The target is a putative anti-sigma B factor antagonist from Pseudoalteromonas.

Target sequence: MTQLNFEQGAPDEFVLSGELSHETVAAIEFSKKFKLNDVNRIIFDLSAISRVDTAGLAWLIHTLSELQQQEIHLTLRNVPEQLQKLMQLVQVSQLFE

Starting antibody Fv, with the heavy (HC) and light (LC) chains each numbered sequentially: VH: QVQLVQSGAEVKKPGSSVKVSCKASGGSFSFNEFSWVRQAPGQGLEWMGWIDSKDGETNYAQKFQGRVIITADESSNTAYMELNSLKSEDTAVYYCAKVVPLIKFSGNDIELDYILIWGQGTMVTVSS VL: DIVLTQTPLSLPVSLGDQASISCRSSQSLLDRNGRNNLHWYLQKPGQSPKLLIYKASNRLSGVPDRFSGSGSGTDFTLKISRVEAEDLGVYFCSQDRIKGPYTFGAGTKLELK

Predicted complex (target, then binder):
């Protein structure tokens, strides 16, 4: 149904499936859900994400902030076109007046 | 566009206090972290402290410990820096700085990073 | 604490010259992922610092390509291939760490001869 699921392959690689949306992300804190003691970077493979909205984007940015505080780099692979467009808008709005 | 807008210039007497505000506006997606950095006339930049606006956690430079209080209001996305027991040596421009995400595209992949953006600065003059 | 040492402190130039500014860190700024936590700013009189180069070599969007950054670990260089009038001001390197402290080089004043 409407869910967000994480499948961990390697210690630093997660396949996300379902939705990144206001219906799925509200109760999830990634760094509390998974132990990240021995990793310097995390890869989110988004190939199985079916829908993204602005709440999903906000969750990713919050997750970036949490990981950055642990000195862990975040990479997104296979990013859906909808999310790429949302992130392009964020970059334009953040960088220049 | 993400902007940091600080409160206006102030002239203070020695022994008094100053409170400078910094409001982040524009852009919907930023980290919670603010820092304060000052620059005395003709001098370099000096970090004063840091706050996480969500939980109120702070870290202060040793030089300012006991004199500086950094606070934040998450709902208005505003940070405040209060400096007490002002001396003439505290005459400086006070800047807020904020961590924001930087998004780097590579084909269908995205590398996420971050940079600092800076407010316009607030001149605080301490004179008898 | 990390100390950043810039040289020179003053750099007189003619327009059209190449300029080169050095920043040396007391500790390596290379992270475990091979990225250097060293940034370059330009500050013009009466203005806040403006970011030019982040993570040693990455130009921020809108920064002219005559600016380039290089180096790794403890030794970093900012180059301006042909100085223009709008490039005059004080350049400084910085490092930032999570929750601070941030540290800054003392600055290099790029000025006309």
């Amino acid at each position: 149904m409407t869910q967000l699921n994480f499948e961990q392959g390697a210690p630093d690689e997660f396949v996300l499936s379902g939705e990144l949306s206001h219906e799925t992300v509200a109760a999830i804190e990634f760094s509390k859900k998974f132990k990240l003691n021995d990793v310097n970077r995390i890869i989110f493979d988004l190939s199985a994400i079916s829908r993204v909205d602005t709440a999903g984007l906000a969750w990713l940015i919050h997750t970036l902030s949490e990981l950055q505080q642990q000195e862990i780099h975040l990479t997104l692979r296979n990013v859906p076109e909808q999310l790429q467009k949302l992130m392009q808008l964020v970059q334009v709005s953040q960088l220049f007046e | 566009q993400v902007q940091l807008v600080q409160s206006g210039a102030e002239v203070k007497k020695p022994g008094s206090s100053v409170k400078v505000s910094c409001k982040a506006s524009g852009g919907s997606f930023s980290f919670n972290e603010f820092s304060w950095v000052r620059q005395a006339p003709g001098q370099g930049l000096e970090w004063m402290g840091w706050i996480d606006s969500k939980d109120g956690e702070t870290n202060y430079a040793q030089k300012f410990q006991g004199r500086v209080i950094i606070t934040a209001d998450e709902s208005s996305n505003t940070a405040y820096m209060e400096l007490n027991s002002l001396k003439s040596e505290d005459t400086a421009v006070y800047y807020c700085a904020k961590v924001v995400p930087l998004i780097k595209f590579s084909g269908n992949d995205i590398e996420l990073d971050y940079i600092l953006i800076w407010g316009q600065g607030t001149m605080v003059t301490v004179s008898s | 604490d990390i100390v950043l040492t810039q040289t020179p402190l003053s750099l007189p130039v003619s327009l059209g010259d190449q300029a080169s500014i050095s920043c040396r860190s007391s500790q390596s700024l290379l992270d475990r992922n091979g990225r250097n936590n060293l940034h370059w700013y330009l500050q013009k009189p009466g203005q806040s610092p403006k970011l030019l180069i982040y993570k040693a070599s990455n130009r921020l969007s809108g920064v002219p390509d005559r600016f380039s950054g290089s180096g790794s670990g403890t030794d970093f260089t900012l180059k301006i291939s042909r100085v223009e009038a709008e490039d005059l001001g004080v350049y400084f390197c910085s490092q930032d760490r999570i929750k601070g402290p941030y540290t800054f080089g003392a600055g290099t004043k790029l000025e006309l001869k």

All structures and effects described here are predictions from a model, not measurements, and real binding may differ.

The first mutant combines HC D109→W, LC R35→H and LC I98→V. HC D109 lies against target R77 and hydrogen bonds to the N78 backbone, LC R35 hydrogen bonds to target H73, and LC I98 rests on target Q68 and Q69. The combination is computed to be strongly unfavorable, so the starting design remains the parent sequence. The tryptophan contacts target I43, T75 and R77 but lacks the N78 bond, the histidine only rests against target H73, and the valine loses steady contact. Weaker polar pairing along the target's strands is a plausible cause.

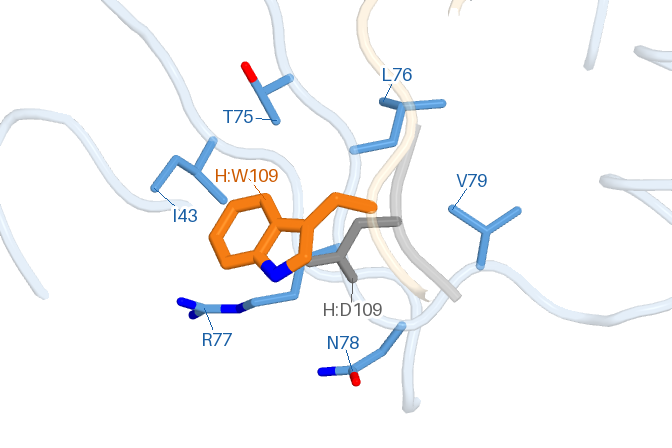
HC D109→W near target T75, R77 and N78, with the old side chain gray, the new one orange and target residues blue. Here and below, any dashes link polar atoms that lie close in one sampled model; the description keeps to bonds found in a majority of the models.

HC G27→Y, HC S30→T and HC G107→N alter peripheral sites: HC G27 has no steady contact, while HC S30 and HC G107 graze target Q94 and Q84, respectively. The calculation disfavors this mutant. The new side chains make marginal contact at most, and HC N108 loses hydrogen bonds to target V79 and Q84. Replacing the adjacent flexible glycine may strain CDR-H3.

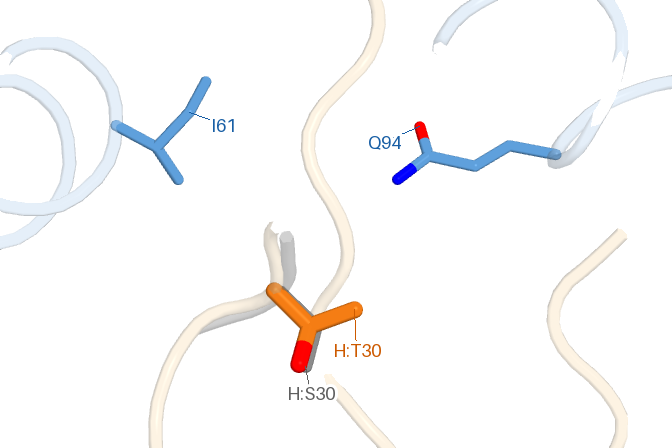
HC S30→T with target I61 and Q94.

The next mutant carries HC L112→M and LC I98→K. HC L112, in CDR-H3, sits against target L64, L74 and L76 and pairs with the L74 backbone, while LC I98 covers target Q68 and Q69. The pair is computed to be unfavorable. Methionine keeps the leucine's contacts, but lysine finds no steady partner, and the bond from HC E33 to target Q69 disappears. The cost may therefore arise around Q69, although the replacements are not separated.

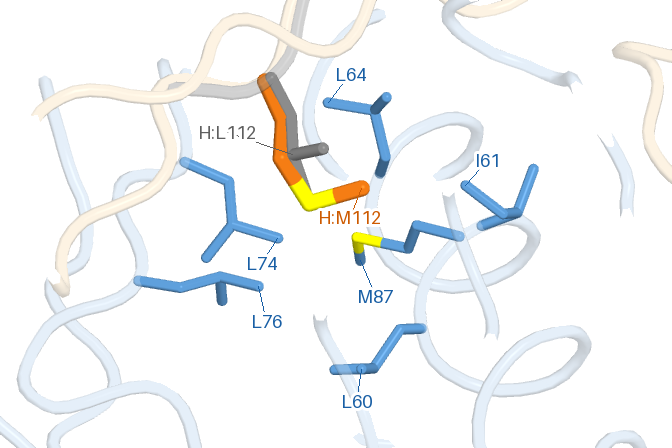
HC L112→M among target L64, L74 and L76.

HC G27→D, HC I110→L and LC I98→L are introduced together. HC I110 pairs with the target L76 backbone and fills the space beside L76, V79 and M87, whereas HC G27 is free and LC I98 lies on target Q68 and Q69. This set is disfavored by the calculation. Both leucines retain the old contacts and the aspartate merely brushes target V90, but HC V2 and HC E111 lose bonds to target S93 and H73, respectively. Small shape changes may shift neighboring residues.

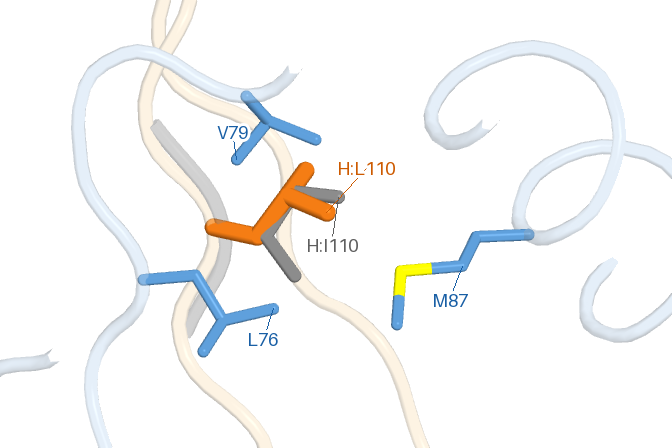
HC I110→L beside target L76, V79 and M87.

HC P101→F, HC G107→K and HC L112→M all fall in CDR-H3. The proline contacts target I61 and Q94, the glycine skims Q84, and the leucine occupies the L64, L74 and L76 patch. The calculation strongly disfavors the result. Phenylalanine reaches target I61, L64 and V92, and lysine stays peripheral. Methionine moves toward target I61 and M87 and loses the L74 backbone pairing. Because methionine kept that pairing earlier, crowding by the new ring is a possible explanation.

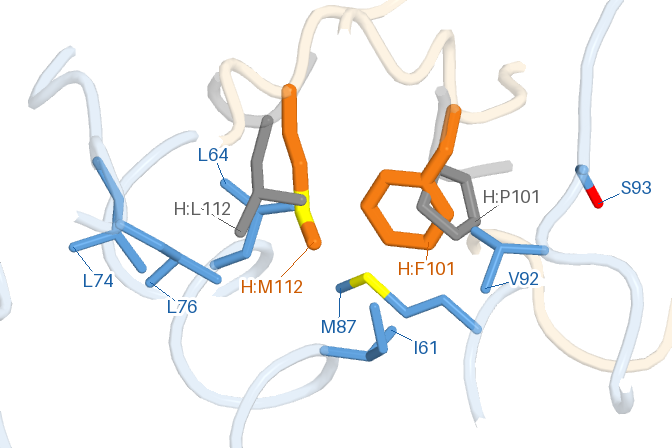
HC L112→M and HC P101→F near target I61, L64, L74 and M87.

In the mutant with HC F31→L and HC D113→S, the original CDR-H1 ring spans target I61, L64, S65 and Q68, and the aspartate only grazes L64. The effect is computed to be highly unfavorable. Leucine retains only target S65, serine brushes Q68, and HC N108 loses its pairing with target N78. A broad aromatic side chain probably covers this helix face better than leucine does.

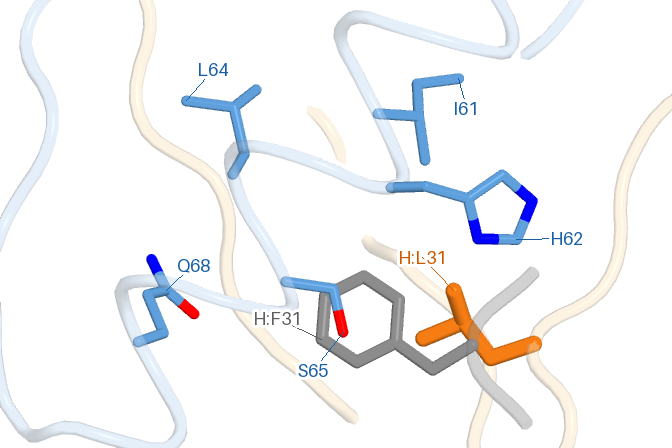
HC F31→L against target I61, L64, S65 and Q68.

HC F29→Y is paired with LC R32→S, in CDR-L1. HC F29 rests on target L57, A58, I61 and V90 and bonds through its backbone to Q94, while LC R32 hydrogen bonds to target N40. The calculation favors this mutant, which becomes the parent sequence. Both new residues preserve these contacts. Elsewhere, HC D52 gains a hydrogen bond to target Q69, and HC D109 forms a salt bridge with target R77. The gain may come from a small adjustment of the whole interface.

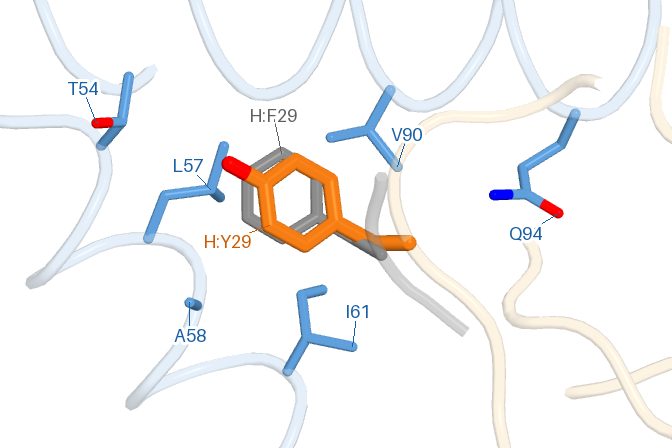
HC F29→Y with target L57, A58, I61 and V90.

HC Y29→R, HC K54→Q and LC S32→A follow. The tyrosine covers the hydrophobic patch around target L57, the lysine skims target H62, and the serine bonds to target N40. The mutant is computed to be about neutral, and the parent sequence is kept. Arginine makes no steady contact, glutamine stays marginal, and alanine touches N40 without a hydrogen bond. New contacts from HC S30 to target I61 and H62 may compensate, suggesting that a ring at HC 29 is dispensable.

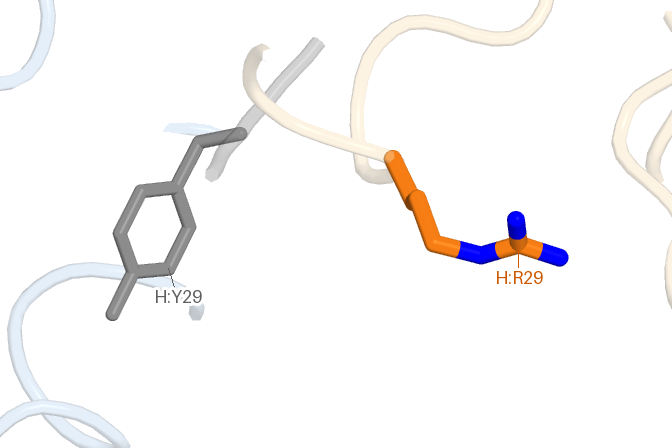
HC Y29→R with the old binder laid onto the new pose, and no target residue close enough to be drawn.

HC Y29→F restores the original residue over target L57, A58, I61 and V90, alongside LC K99→Y at a CDR-L3 site that just reaches target Q69. Together they are computed to be unfavorable. The new tyrosine contacts and hydrogen bonds to Q69, and the phenylalanine keeps the hydrophobic patch but lacks the bond to target Q94. The recently gained HC D52 bond and HC D109 salt bridge also vanish, which may outweigh the added contact.

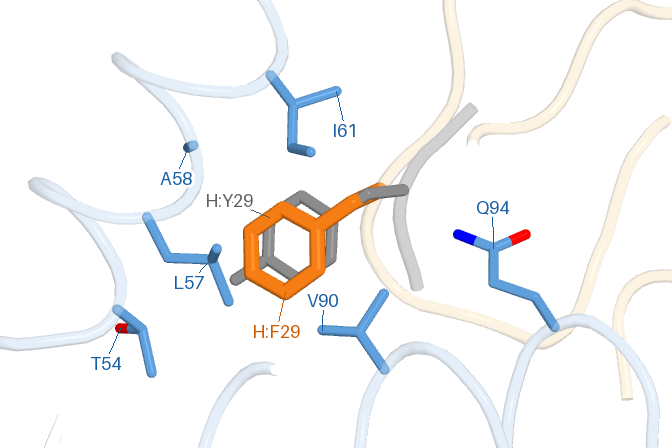
HC Y29→F near target L57, I61, V90 and Q94.

HC D109→R and LC I98→H replace an aspartate that engages target R77 and the N78 backbone, and an isoleucine now lying on target Q69 and E71. This mutant is strongly disfavored by the calculation. Histidine hydrogen bonds to target Q68, but arginine only skims T75, L76 and R77, and the flanking HC N108 and HC E111 lose bonds to target Q84 and H73. Repulsion from R77 and loss of the N78 bond are likely contributors.

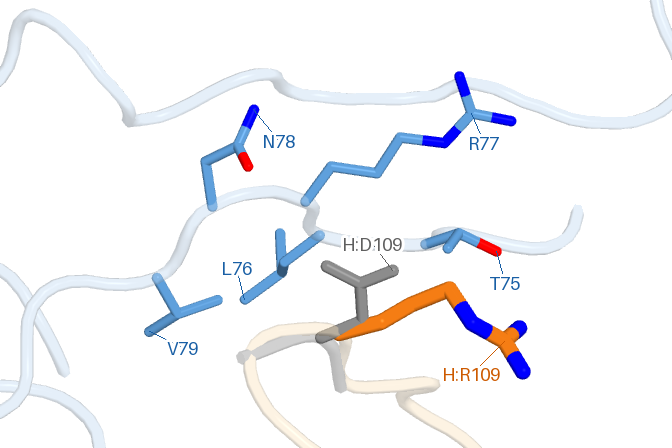
HC D109→R beside target T75, R77 and N78.

With HC G27→L and HC D109→E, the old glycine grazes target S93 and Q94, and the aspartate again holds R77 and N78. The computed effect is unfavorable. Leucine finds no steady partner. Glutamate keeps the salt bridge but not the N78 bond, and HC N108 loses its bonds to target V79 and Q84. Tryptophan and arginine also miss N78, so aspartate's short reach appears to matter as well as its charge.

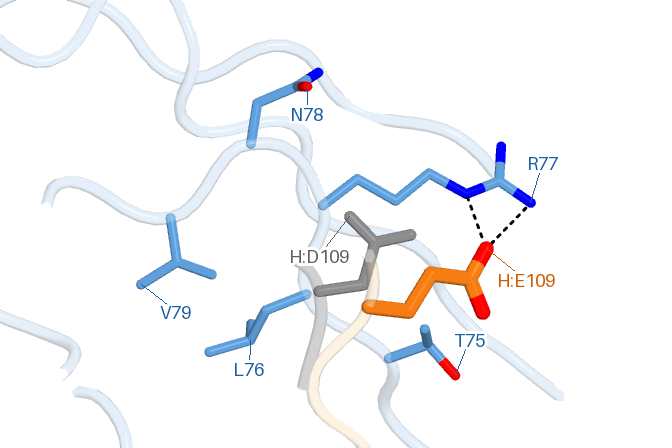
HC D109→E with target T75, R77 and N78.

HC Y29→F is next combined with HC I103→F. The tyrosine lies on the patch around target L57, and the CDR-H3 isoleucine contacts target M87, V90 and Q91, with a backbone bond to Q91. The pair is computed to be favorable and is carried forward as the parent sequence. HC F29 keeps the tyrosine's contacts, while HC F103 exchanges target V90 for I61 and retains M87 and Q91. The larger ring probably fills the space between the helices better. It is the likelier contributor, since HC Y29→F also appeared in a disfavored mutant.

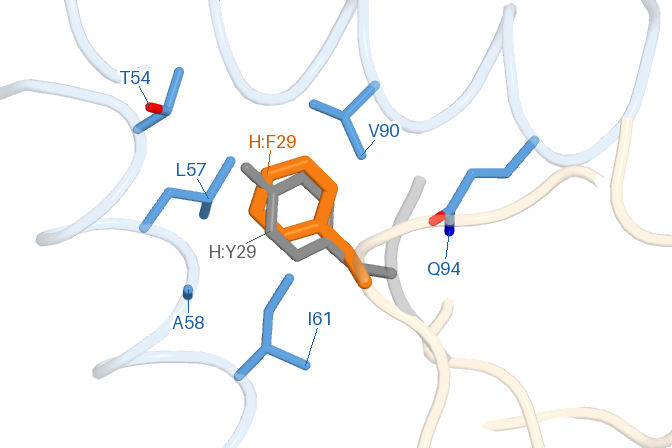
HC Y29→F over target L57, A58, I61 and V90.

HC N108→Y and HC I115→F change two further CDR-H3 residues. The asparagine pairs with the backbone of target N78 and V79 and hydrogen bonds to Q84, while the isoleucine touches target L95. The calculation shows essentially no change, and the parent sequence stands. Tyrosine keeps the backbone pairing without the Q84 bond, and phenylalanine still touches L95. The main chain at HC 108 thus seems more important than the side chain.

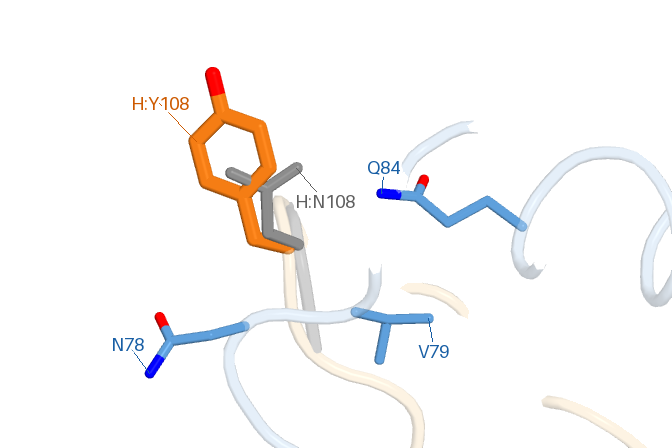
HC N108→Y with target N78, V79 and Q84.

HC P101→E and HC F105→Y affect a proline on target I61 and a ring on target M87 and Q88. They are computed to be very unfavorable. Glutamate remains against I61, tyrosine only brushes target Q84 and Q88, and HC F29 loses target L57. Placing a charge on a hydrophobic surface, giving up proline's rigidity and uncovering M87 could each contribute.

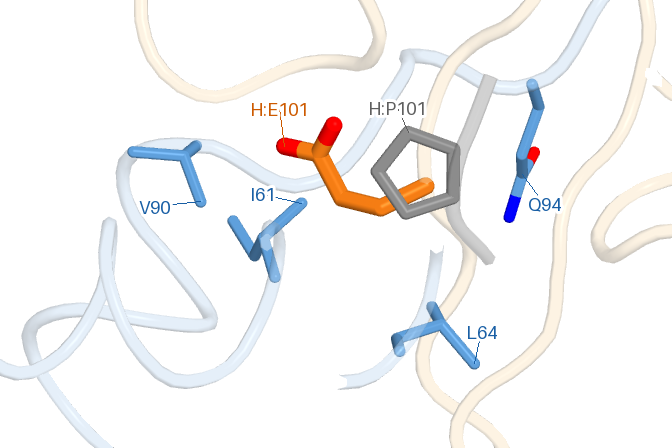
HC P101→E near target I61, L64, V90 and Q94.

Another mutant joins HC I115→G, LC D31→S and LC K99→Y. HC I115 touches target L95, LC D31 has no steady partner, and LC K99 now rests on target Q69. It is favored by the calculation and becomes the parent sequence. Glycine gives up L95, but serine hydrogen bonds to target E71, and tyrosine lies on Q69 and bonds to the target S65 backbone. Removing a negative charge near E71 plausibly helps. LC K99→Y was previously part of a disfavored pair, so its value may depend on context.

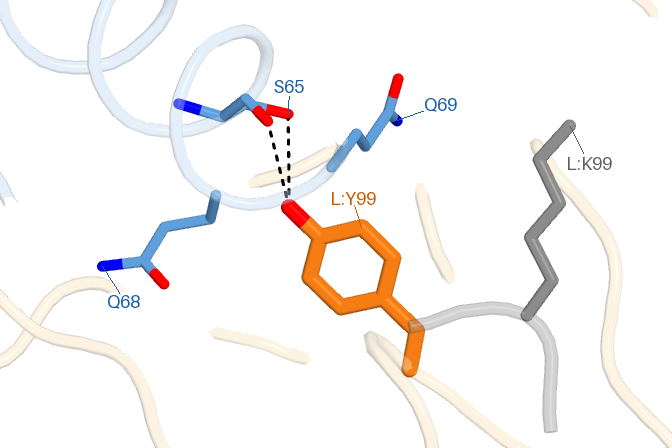
LC K99→Y near target S65, Q68 and Q69, with the old binder laid onto the new pose.

HC P101→Y, HC L112→N and LC S31→R replace the proline on target I61 and Q94, the leucine on target L64, L74 and L76, and the serine bonded to target E71. The calculation disfavors them by a wide margin, and the parent sequence is retained. Tyrosine keeps the proline's partners, and arginine forms a salt bridge with E71. Asparagine makes polar bonds to target H73 and L74 but leaves the L74 and L76 side chains uncovered. That loss probably matters, as may removal of the proline, which is common to every mutant at HC 101.

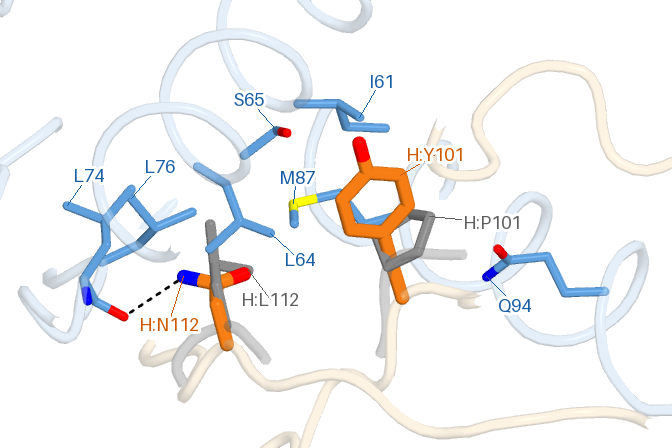
HC L112→N and HC P101→Y among target I61, L64, L74 and L76.

The best design carries HC I103→F, HC I115→G, LC D31→S, LC R32→S and LC K99→Y. It is computed to be far more favorable than the start, and its interface is predicted with confidence.

Final sequence: VH: QVQLVQSGAEVKKPGSSVKVSCKASGGSFSFNEFSWVRQAPGQGLEWMGWIDSKDGETNYAQKFQGRVIITADESSNTAYMELNSLKSEDTAVYYCAKVVPLFKFSGNDIELDYGLIWGQGTMVTVSS VL: DIVLTQTPLSLPVSLGDQASISCRSSQSLLSSNGRNNLHWYLQKPGQSPKLLIYKASNRLSGVPDRFSGSGSGTDFTLKISRVEAEDLGVYFCSQDRIYGPYTFGAGTKLELK

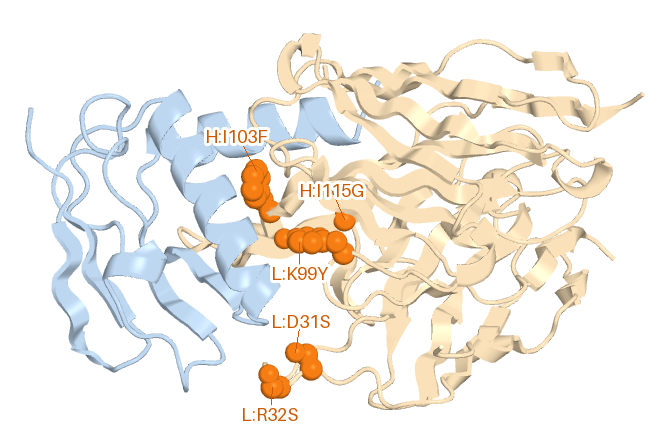
The whole final complex, with the target pale blue, the binder pale orange and side chains that differ from the start as orange spheres.

For this target, the predictions favor a CDR-H3 that pairs through its backbone with target L74, L76, N78 and V79 and covers the adjoining helices with hydrophobic side chains. The preferred residues are leucine at HC 112, isoleucine at HC 110, proline at HC 101, and phenylalanine at HC 31, 103 and 105, which together cover target I61, L64, L74, V79 and M87. HC 109 is best as a short acid beside target R77, whereas HC 29, 108 and 115 appear more tolerant. At the polar rim, the predictions favor serines at LC 31 and 32 near target E71 and N40, and tyrosine at LC 99 over target Q69 in the final context. They argue against longer or positive side chains at HC 109, polar ones at HC 112, a smaller one at HC 31, and replacement of HC P101, HC G27, HC G107 or LC I98. Each of these preferences is inferred from mutants with several replacements.